Target, the bulb-type lectin domain of Dictyostelium discoideum comitin: MELLRQGEHLHSTSRSTLESKCRKYKLIMQNDGNLVLYIGSLKSQSDEYCLWSSASCGKGHGPYRLSMQEDGNLVIYDSRNSAIWASGTMGHGVRGHYSMKLRSSGQIVVYDKYKQILYSSKP

Starting nanobody: QVQLVESGGGLVQAGGSLRLSCAASGRTSNFQLMAWFRRAPGKEREFVAAISRSGRDAYYTDSVKGRFTISRDHAKNTVSLQMNSLRPEDTAVYYCAAFSFNRENRKASSSWGQGTRVTVSA

This is the structural model for those sequences.
């Protein structure tokens, strides 16, 4: 699955991963609080290469969740519901069916109802 | 600071070949992965190929698998992309990128070149 729909979550303890349509990219909500985009075969961790991260490792207290919110923001929360990272897209675009997609371009993207790009992970 | 400079782009007929090169200079010791991305007119930038520091692991997007080969020369600190059996849909600006990753804190950084244009005519 390559898509996180409005109201859906990734949890660091379960259902922690999205996979791109091409199956080369994996986005992982990790137990250390970091959201990381990897490429590789996953034969071992030394064979996984990071293309992007939220840089939120060690913030807050686990477990963590990534939430695609109805307000248009994509947010990582810790166990105390403190936001430790956000896309910064609250109230952007047209409300009603926000989504986050892991694209085969090697980016994570937040879309509004009309597929306008509100956020794109940049290197 | 790292600078990446691409070369080897140009105009080629469908079925032809080109070899792109990317020279890295500056503080290059932290890179674990070097890659090629491309941006076709009117489209998003997309992944093409990547190669690990050791040169042992290479990755390709499906549309170029079997036609493109990424390779690395440690002595010259360069990465190359051999592009064979080119198609009009391969027309794009091709970008070289280098990625570093700190495993302890999972922080990532990247450096990008300016791009080199590849045009494949029918």
């Amino acid at each position: 699955m390559e898509l996180l729909r409005q109201g859906e979550h990734l949890h660091s303890t379960s259902r922690s991963t999205l996979e791109s349509k091409c199956r080369k990219y994996k986005l992982i909500m990790q137990n250390d609080g970091n959201l990381v985009l990897y490429i590789g075969s996953l034969k071992s961790q030394s064979d996984e290469y990071c293309l992007w991260s939220s840089a939120s490792c060690g913030k807050g207290h686990g477990p963590y969740r990534l939430s695609m919110q109805e307000d248009g923001n994509l947010v990582i929360y810790d166990s105390r519901n403190s936001a430790i990272w956000a896309s910064g897209t609250m109230g952007h675009g047209v409300r009603g069916h926000y989504s986050m997609k892991l694209r085969s371009s090697g980016q994570i993207v937040v879309y509004d109802k009309y597929k306008q790009i509100l956020y794109s992970s940049k290197p | 600071q790292v600078q990446l400079v691409e070369s080897g782009g140009g105009l080629v007929q469908a079925g032809g070949s080109l070899r792109l090169s990317c020279a890295a200079s500056g503080r290059t010791s932290n890179f674990q992965l070097m890659a090629w991305f491309r941006r076709a007119p009117g489209k998003e930038r997309e992944f093409v190929a990547a190669i690990s520091r050791s040169g042992r692991d290479a990755y390709y997007t499906d549309s170029v698998k079997g036609r493109f080969t990424i390779s690395r020369d440690h002595a010259k600190n360069t990465v190359s992309l051999q592009m064979n059996s080119l198609r009009p849909e391969d027309t794009a600006v091709y970008y070289c990128a280098a990625f570093s990753f700190n495993r302890e804190n999972r922080k990532a950084s990247s450096s990008w070149g300016q791009g080199t244009r590849v045009t494949v005519s029918a």

The site centres on a largely hydrophobic patch formed by target Ile39, Tyr49, Leu51 and Trp52. Around it lie the target's acidic Asp47 and Glu48 and its basic Lys24, Arg103 and Lys122. The nanobody meets this surface with its framework and all three binding loops, CDR1 to CDR3. Numbering is sequential along each chain and follows no antibody scheme.

All structures and changes in binding described here are computed, and none has been measured. Each step makes substitutions in the template, the best binder design so far.

## Step 1: p.Leu33Tyr/p.Ser110Tyr

Binder Leu33 in CDR1 rests against target Tyr49, while Ser110 in CDR3 grazes target Pro123. With tyrosine at both positions, the design ranks far lower and is dropped. No reliable binding geometry emerges. Crowding by a larger ring is plausible, but neither substitution can be singled out.

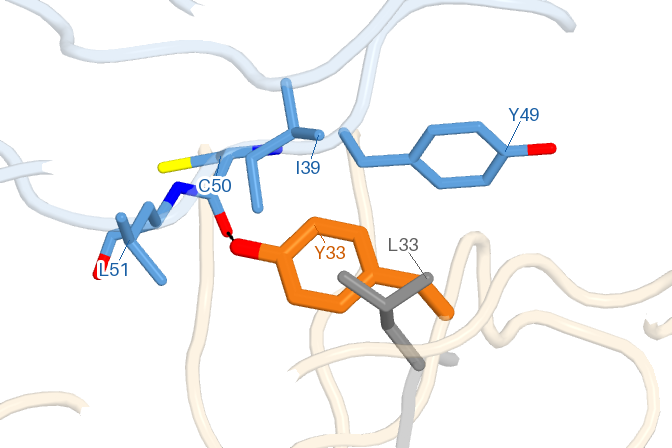
The p.Leu33Tyr substitution, old side chain in gray and new in orange, with target Ile39, Tyr49, Cys50 and Leu51 in blue. Each close-up shows one of several predicted models, with close polar atoms joined by dashes; the discussion ignores those that don't recur across predictions.

## Step 2: p.Ser52Ile/p.Ala108Val

Two small binder residues become branched and hydrophobic: Ser52 in CDR2, against target Tyr49, and Ala108 in CDR3, against target Trp52. Predicted binding is stronger, and this design becomes the template. Binder Ile52 stays on target Tyr49, while Val108 spans target Cys50, Leu51 and Trp52. Either or both may help by burying more nonpolar surface.

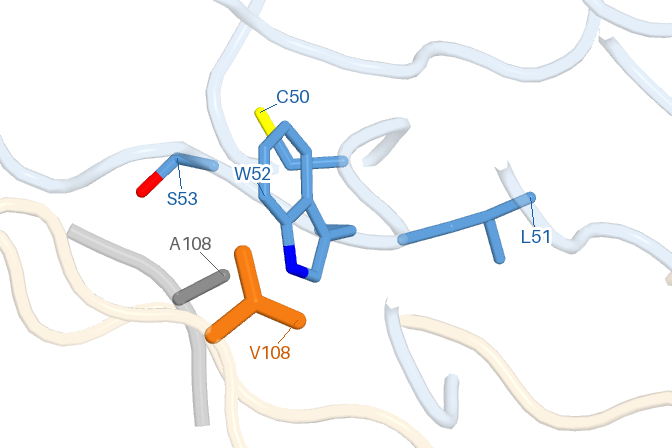
The p.Ala108Val substitution beside target Cys50, Leu51, Trp52 and Ser53.

## Step 3: p.Asn102Asp

Asn102 in CDR3 has no persistent contact with the target. Aspartate ranks slightly worse and is not kept. It finds no partner either, so the contacts leave this small loss unexplained.

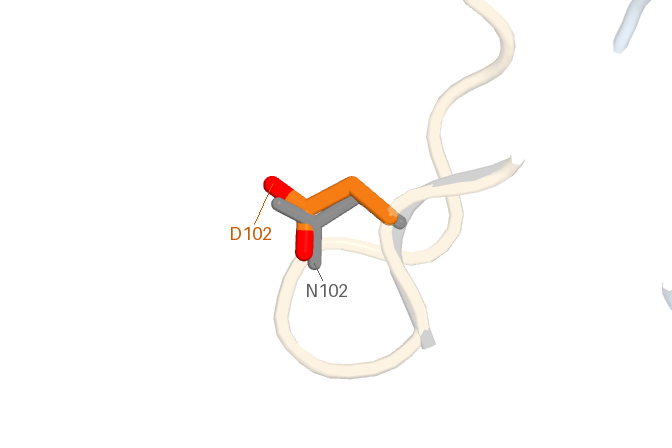
The p.Asn102Asp substitution, with no target residue near enough to draw.

## Step 4: p.Gln32Asn

Gln32 in CDR1, which lies against target Glu48, is shortened by one methylene group. The ranking is essentially unchanged, and the template stands. Binder Asn32 touches target Asp47 and Glu48 and hydrogen-bonds to the Asp47 backbone, perhaps only repaying the cost of displacing water.

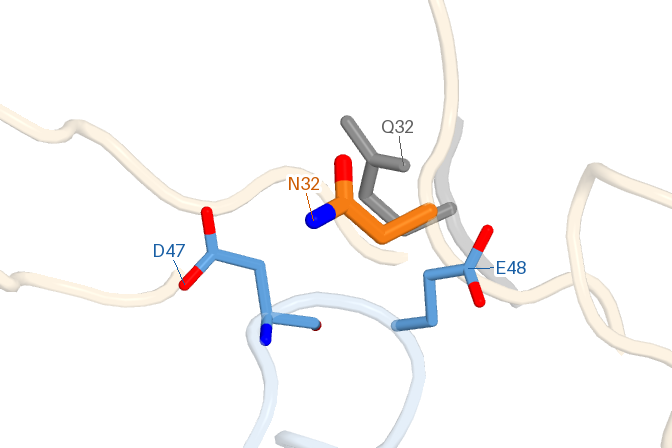
The p.Gln32Asn substitution beside target Asp47 and Glu48.

## Step 5: p.Gln32Arg

The same glutamine beside target Glu48 now becomes positively charged arginine. Predicted binding stays about level, so glutamine remains. Binder Arg32 forms a salt bridge with target Asp47, but restraining a long, flexible side chain may offset that attraction.

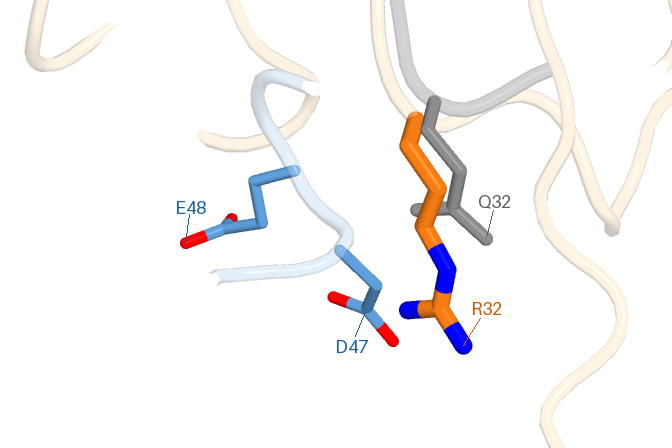
The p.Gln32Arg substitution beside target Asp47 and Glu48.

## Step 6: p.Gln32Asn/p.Ser110Asp

Asparagine again replaces binder Gln32 at target Glu48, and aspartate replaces binder Ser110, which brushes target Pro123. The pair ranks about equal to the template and is not adopted. Asn32 repeats its bond to the target backbone, and Asp110 forms a salt bridge with target Lys122. Framework Phe47 loses contact with target Lys24, which may cancel any gain.

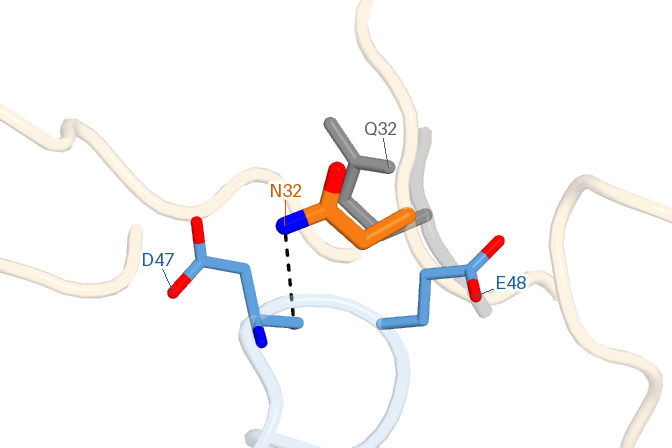
The p.Gln32Asn substitution of this pair, with target Asp47 and Glu48.

## Step 7: p.Ala50Leu/p.Phe99Tyr

Ala50 in CDR2 only just reaches target Ile39, and Phe99 in CDR3 sits on target Leu51. The variant comes out behind in the prediction and is set aside. Binder Leu50 now presses on target Ile39, and Tyr99 adds a hydrogen bond to target Lys122. However, binder Leu33 trades target Ile39 for Tyr49, suggesting that the added bulk disturbs neighbouring packing.

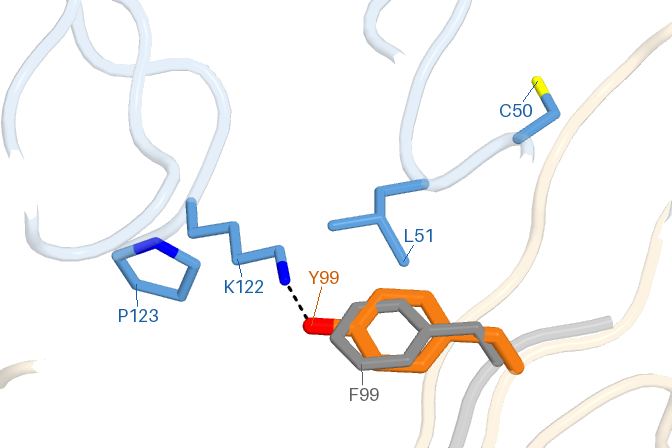
The p.Phe99Tyr substitution among target Cys50, Leu51, Lys122 and Pro123.

## Step 8: p.Phe101Leu

The ring of Phe101 in CDR3 contacts target Asp47 and Cys50. Leucine is predicted to stabilize the complex and enters the template. It keeps only the Asp47 contact, while binder Arg106 gains a salt bridge to that same aspartate. The smaller side chain may help by letting these charges approach each other.

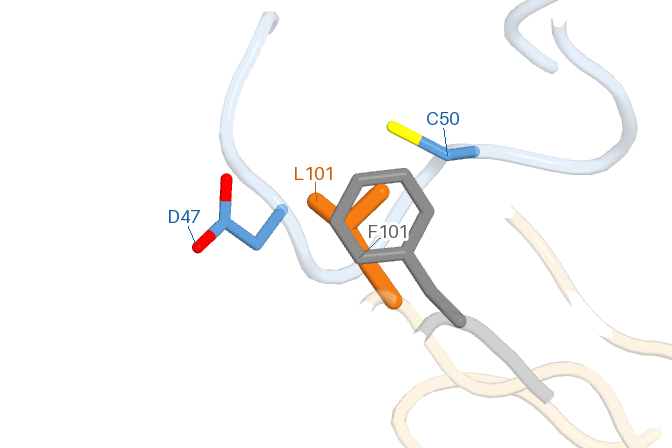
The p.Phe101Leu substitution beside target Asp47 and Cys50.

## Step 9: p.Leu33Val/p.Asn105Thr

Binder Leu33 now lies against target Ile39 and Leu51, and Asn105 in CDR3 skims target Cys57. The design ranks slightly higher, and both substitutions are carried forward. Val33 contacts target Tyr49 and Leu51, whereas Thr105 scarcely meets target Ala55. Valine may fit the hydrophobic patch better, although its effect is not isolated.

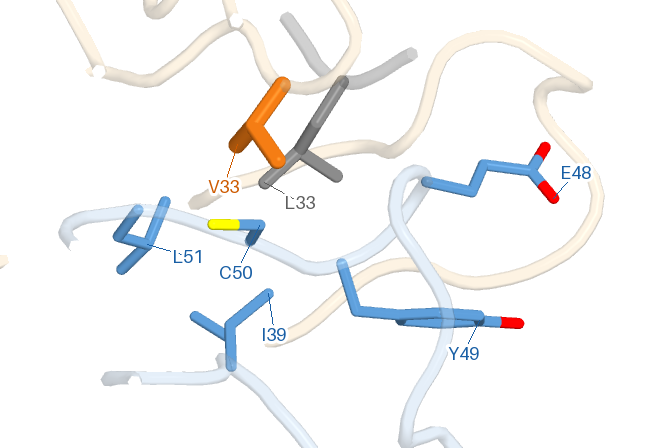
The p.Leu33Val substitution near target Ile39, Tyr49 and Leu51.

## Step 10: p.Val33Leu/p.Ile52Ser

Binder Val33, on target Tyr49 and Leu51, and binder Ile52, on target Glu48 and Tyr49, revert to their starting residues. Predicted binding is weaker, and the template is retained. Leu33 returns to target Ile39 and Leu51, and Ser52 keeps isoleucine's partners, presumably covering them less fully. Binder Tyr59 also loses target Ile39, so the valine and isoleucine together seem to support better packing.

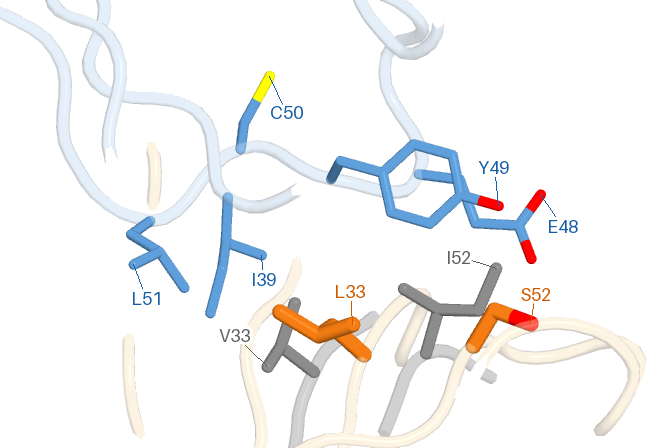
The p.Val33Leu/p.Ile52Ser substitutions near target Ile39, Glu48, Tyr49 and Leu51.

## Step 11: p.Gln32His/p.Phe99Tyr

In this template, binder Gln32 touches target Asp47 and Glu48 and bonds to the Cys50 backbone, while binder Phe99 rests on target Leu51. The ranking hardly moves, and neither substitution is kept. His32 preserves the backbone bond, and Tyr99 hydrogen-bonds to target Lys122. A lost salt bridge between binder Arg103 and target Asp47 may balance that addition.

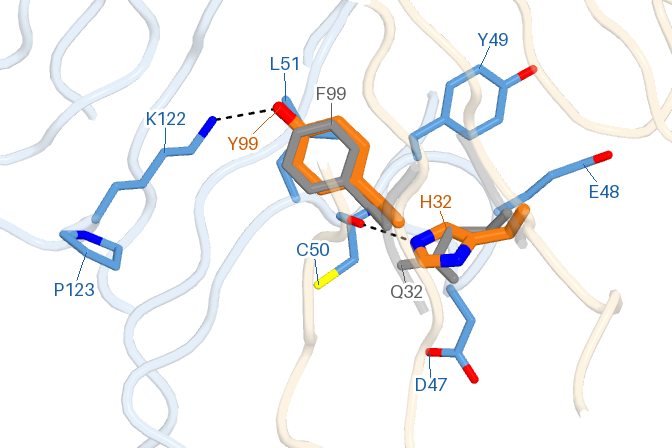
The p.Gln32His/p.Phe99Tyr substitutions with target Asp47 through Leu51, Lys122 and Pro123.

## Step 12: p.Tyr59Asn

Tyr59 in CDR2 lies across target Ile39, Gly40 and Tyr49. Asparagine is predicted to destabilize the complex, so tyrosine stays. Binder Asn59 makes only glancing contact with target Ile39 and Gly40 and misses Tyr49. A short polar group apparently cannot replace the broad aromatic surface.

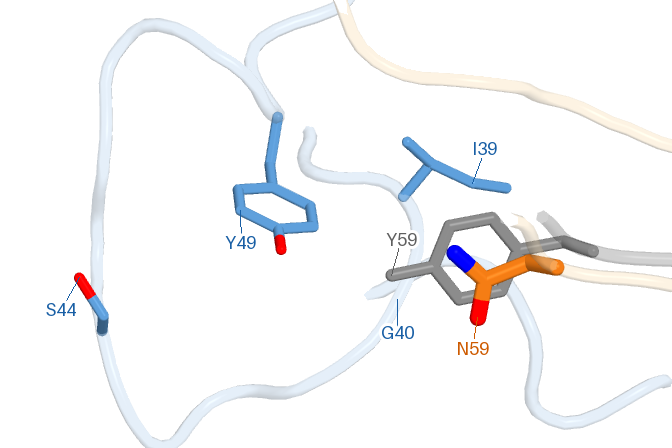
The p.Tyr59Asn substitution near target Ile39, Gly40, Ser44 and Tyr49.

## Step 13: p.Arg53His/p.Val108Phe

Arg53 in CDR2 grazes target Glu48, and binder Val108 sits against target Leu51 and Trp52. This variant falls far behind in the prediction and is discarded. It cannot be placed reliably on the target. Phenylalanine may be too large for the space valine occupies, though losing a positive charge near target Glu48 could also matter.

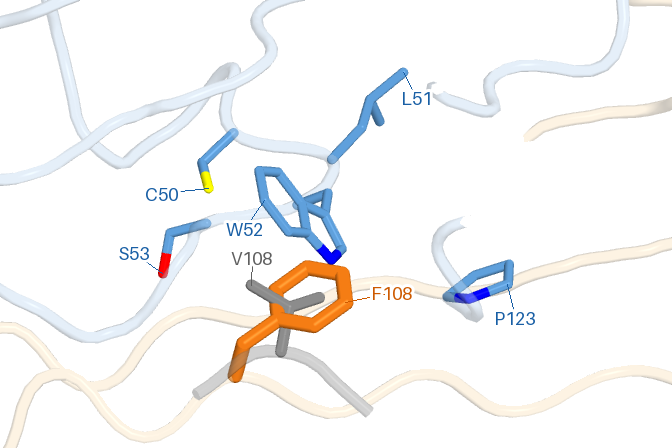
The p.Val108Phe substitution near target Cys50, Leu51, Trp52 and Pro123.

## Step 14: p.Phe99Val/p.Arg106Asn

Binder Phe99 covers target Leu51. Arg106 in CDR3 forms a salt bridge with target Asp47, bonds through its backbone to target Ser53, and touches target Ala55 and Cys57. Shrinking both makes predicted binding much weaker, and the template stands. With no dependable model of the complex, the loss of aromatic packing, charge pairing or both is only a likely cause.

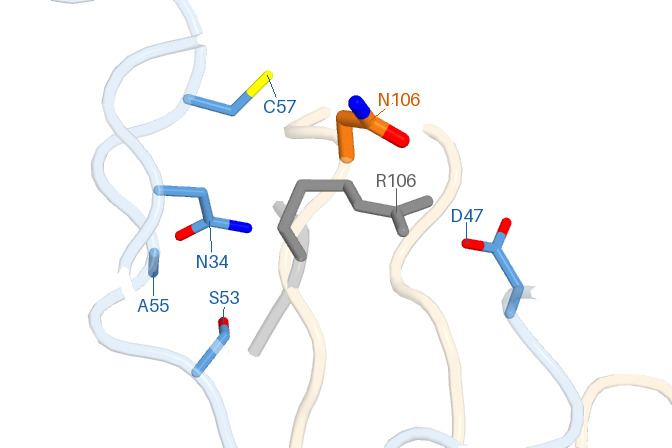
The p.Arg106Asn substitution among target Asn34, Asp47, Ser53, Ala55 and Cys57.

## Step 15: p.Ser54Lys

Ser54 in CDR2 hydrogen-bonds to target Glu48 through both its backbone and its side chain. Lysine ranks far worse and is rejected. It still touches Glu48, but both bonds disappear, and new salt bridges elsewhere do not compensate. Hydrogen-bond geometry appears to matter more here than complementary charge.

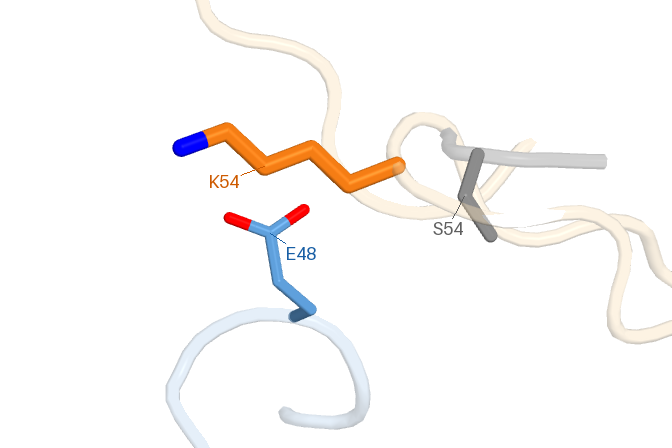
The p.Ser54Lys substitution beside target Glu48.

## Step 16: p.Phe99Tyr/p.Ser110Asp

Binder Phe99 rests on target Leu51, while binder Ser110 now has no lasting target contact. The pair comes out ahead in the prediction and joins the template. Tyr99 retains target Leu51, Asp110 lightly touches target Lys122, and binder Lys107 gains contact with target Ala55. Attraction between aspartate and Lys122 may contribute, but these contacts explain little. Neither substitution brought a gain with earlier partners, suggesting that context matters.

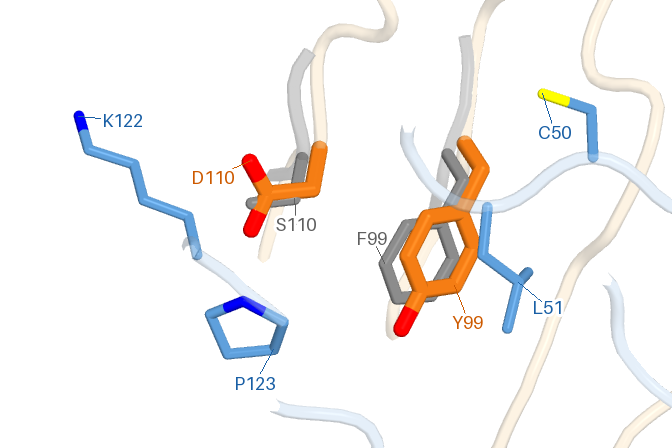
The p.Phe99Tyr/p.Ser110Asp substitutions near target Cys50, Leu51, Lys122 and Pro123.

## Step 17: p.Gln32Asn/p.Asp110Ser

Binder Gln32 contacts target Asp47, Glu48 and Cys50, and binder Asp110 lies at the edge of target Lys122. The variant ranks lower, leaving the template in place. Asn32 bonds to the target backbone at Asp47 and Cys50, and Ser110 does so at Pro123. Because p.Gln32Asn alone was neutral on an earlier template, removal of the aspartate is the likelier cause.

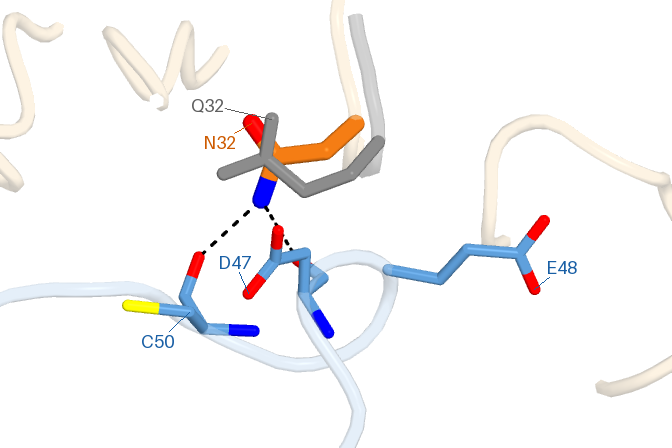
The p.Gln32Asn substitution beside target Asp47, Glu48 and Cys50.

## Step 18: p.Tyr99Arg/p.Val108Tyr

Binder Tyr99 and Val108 both contact target Leu51, and the valine also meets target Trp52. Predicted binding is far weaker, and neither substitution is adopted. The modelled placement is unreliable. A charge against the hydrophobic patch, an oversized ring, or both could be responsible.

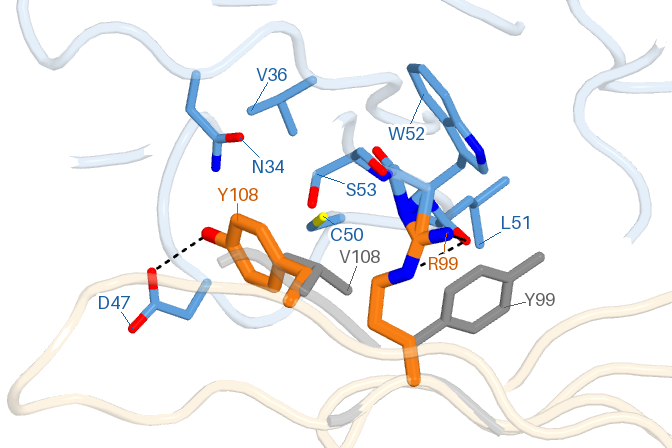
The p.Tyr99Arg/p.Val108Tyr substitutions, with the old binder laid onto the new pose, near target Asn34, Val36, Asp47, Leu51 and Trp52.

## The best design and what the target favors

The best design is the template from step 16: QVQLVESGGGLVQAGGSLRLSCAASGRTSNFQVMAWFRRAPGKEREFVAAIIRSGRDAYYTDSVKGRFTISRDHAKNTVSLQMNSLRPEDTAVYYCAAYSLNRETRKVSDSWGQGTRVTVSA

It carries p.Leu33Val/p.Ser52Ile/p.Phe99Tyr/p.Phe101Leu/p.Asn105Thr/p.Ala108Val/p.Ser110Asp. It ranks far higher than the starting nanobody, and its interface is predicted with confidence.

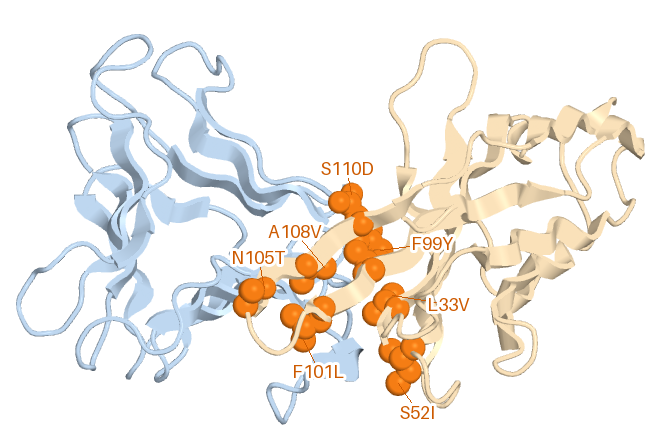
The final complex, with the target pale blue, the binder pale orange, and side chains that differ from the start as orange spheres.

Over the target's hydrophobic patch of Ile39, Tyr49, Leu51 and Trp52, the predictions favor aromatic rings at binder positions 59 and 99 and compact branched side chains at 33, 52 and 108. Designs with a ring at 33 or 108, or without one at 99, rank far lower, although each carries a second substitution.

Along the target's acidic edge of Asp47 and Glu48, they favor hydrogen-bonding serine over lysine at binder position 54 and leucine over phenylalanine at 101, with binder Arg103 and Arg106 supplying the countercharge. Binder position 32 accepts several polar residues without benefit.

At the basic rim, the favored design is acidic: binder Glu44 and Asp62 pair with target Arg103 and Lys24, respectively, and binder Asp110, accompanied by Tyr99, lies near target Lys122. Overall, the predictions favor preserving close packing and existing hydrogen bonds, and they argue against giving up either for an extra salt bridge or a bulkier side chain.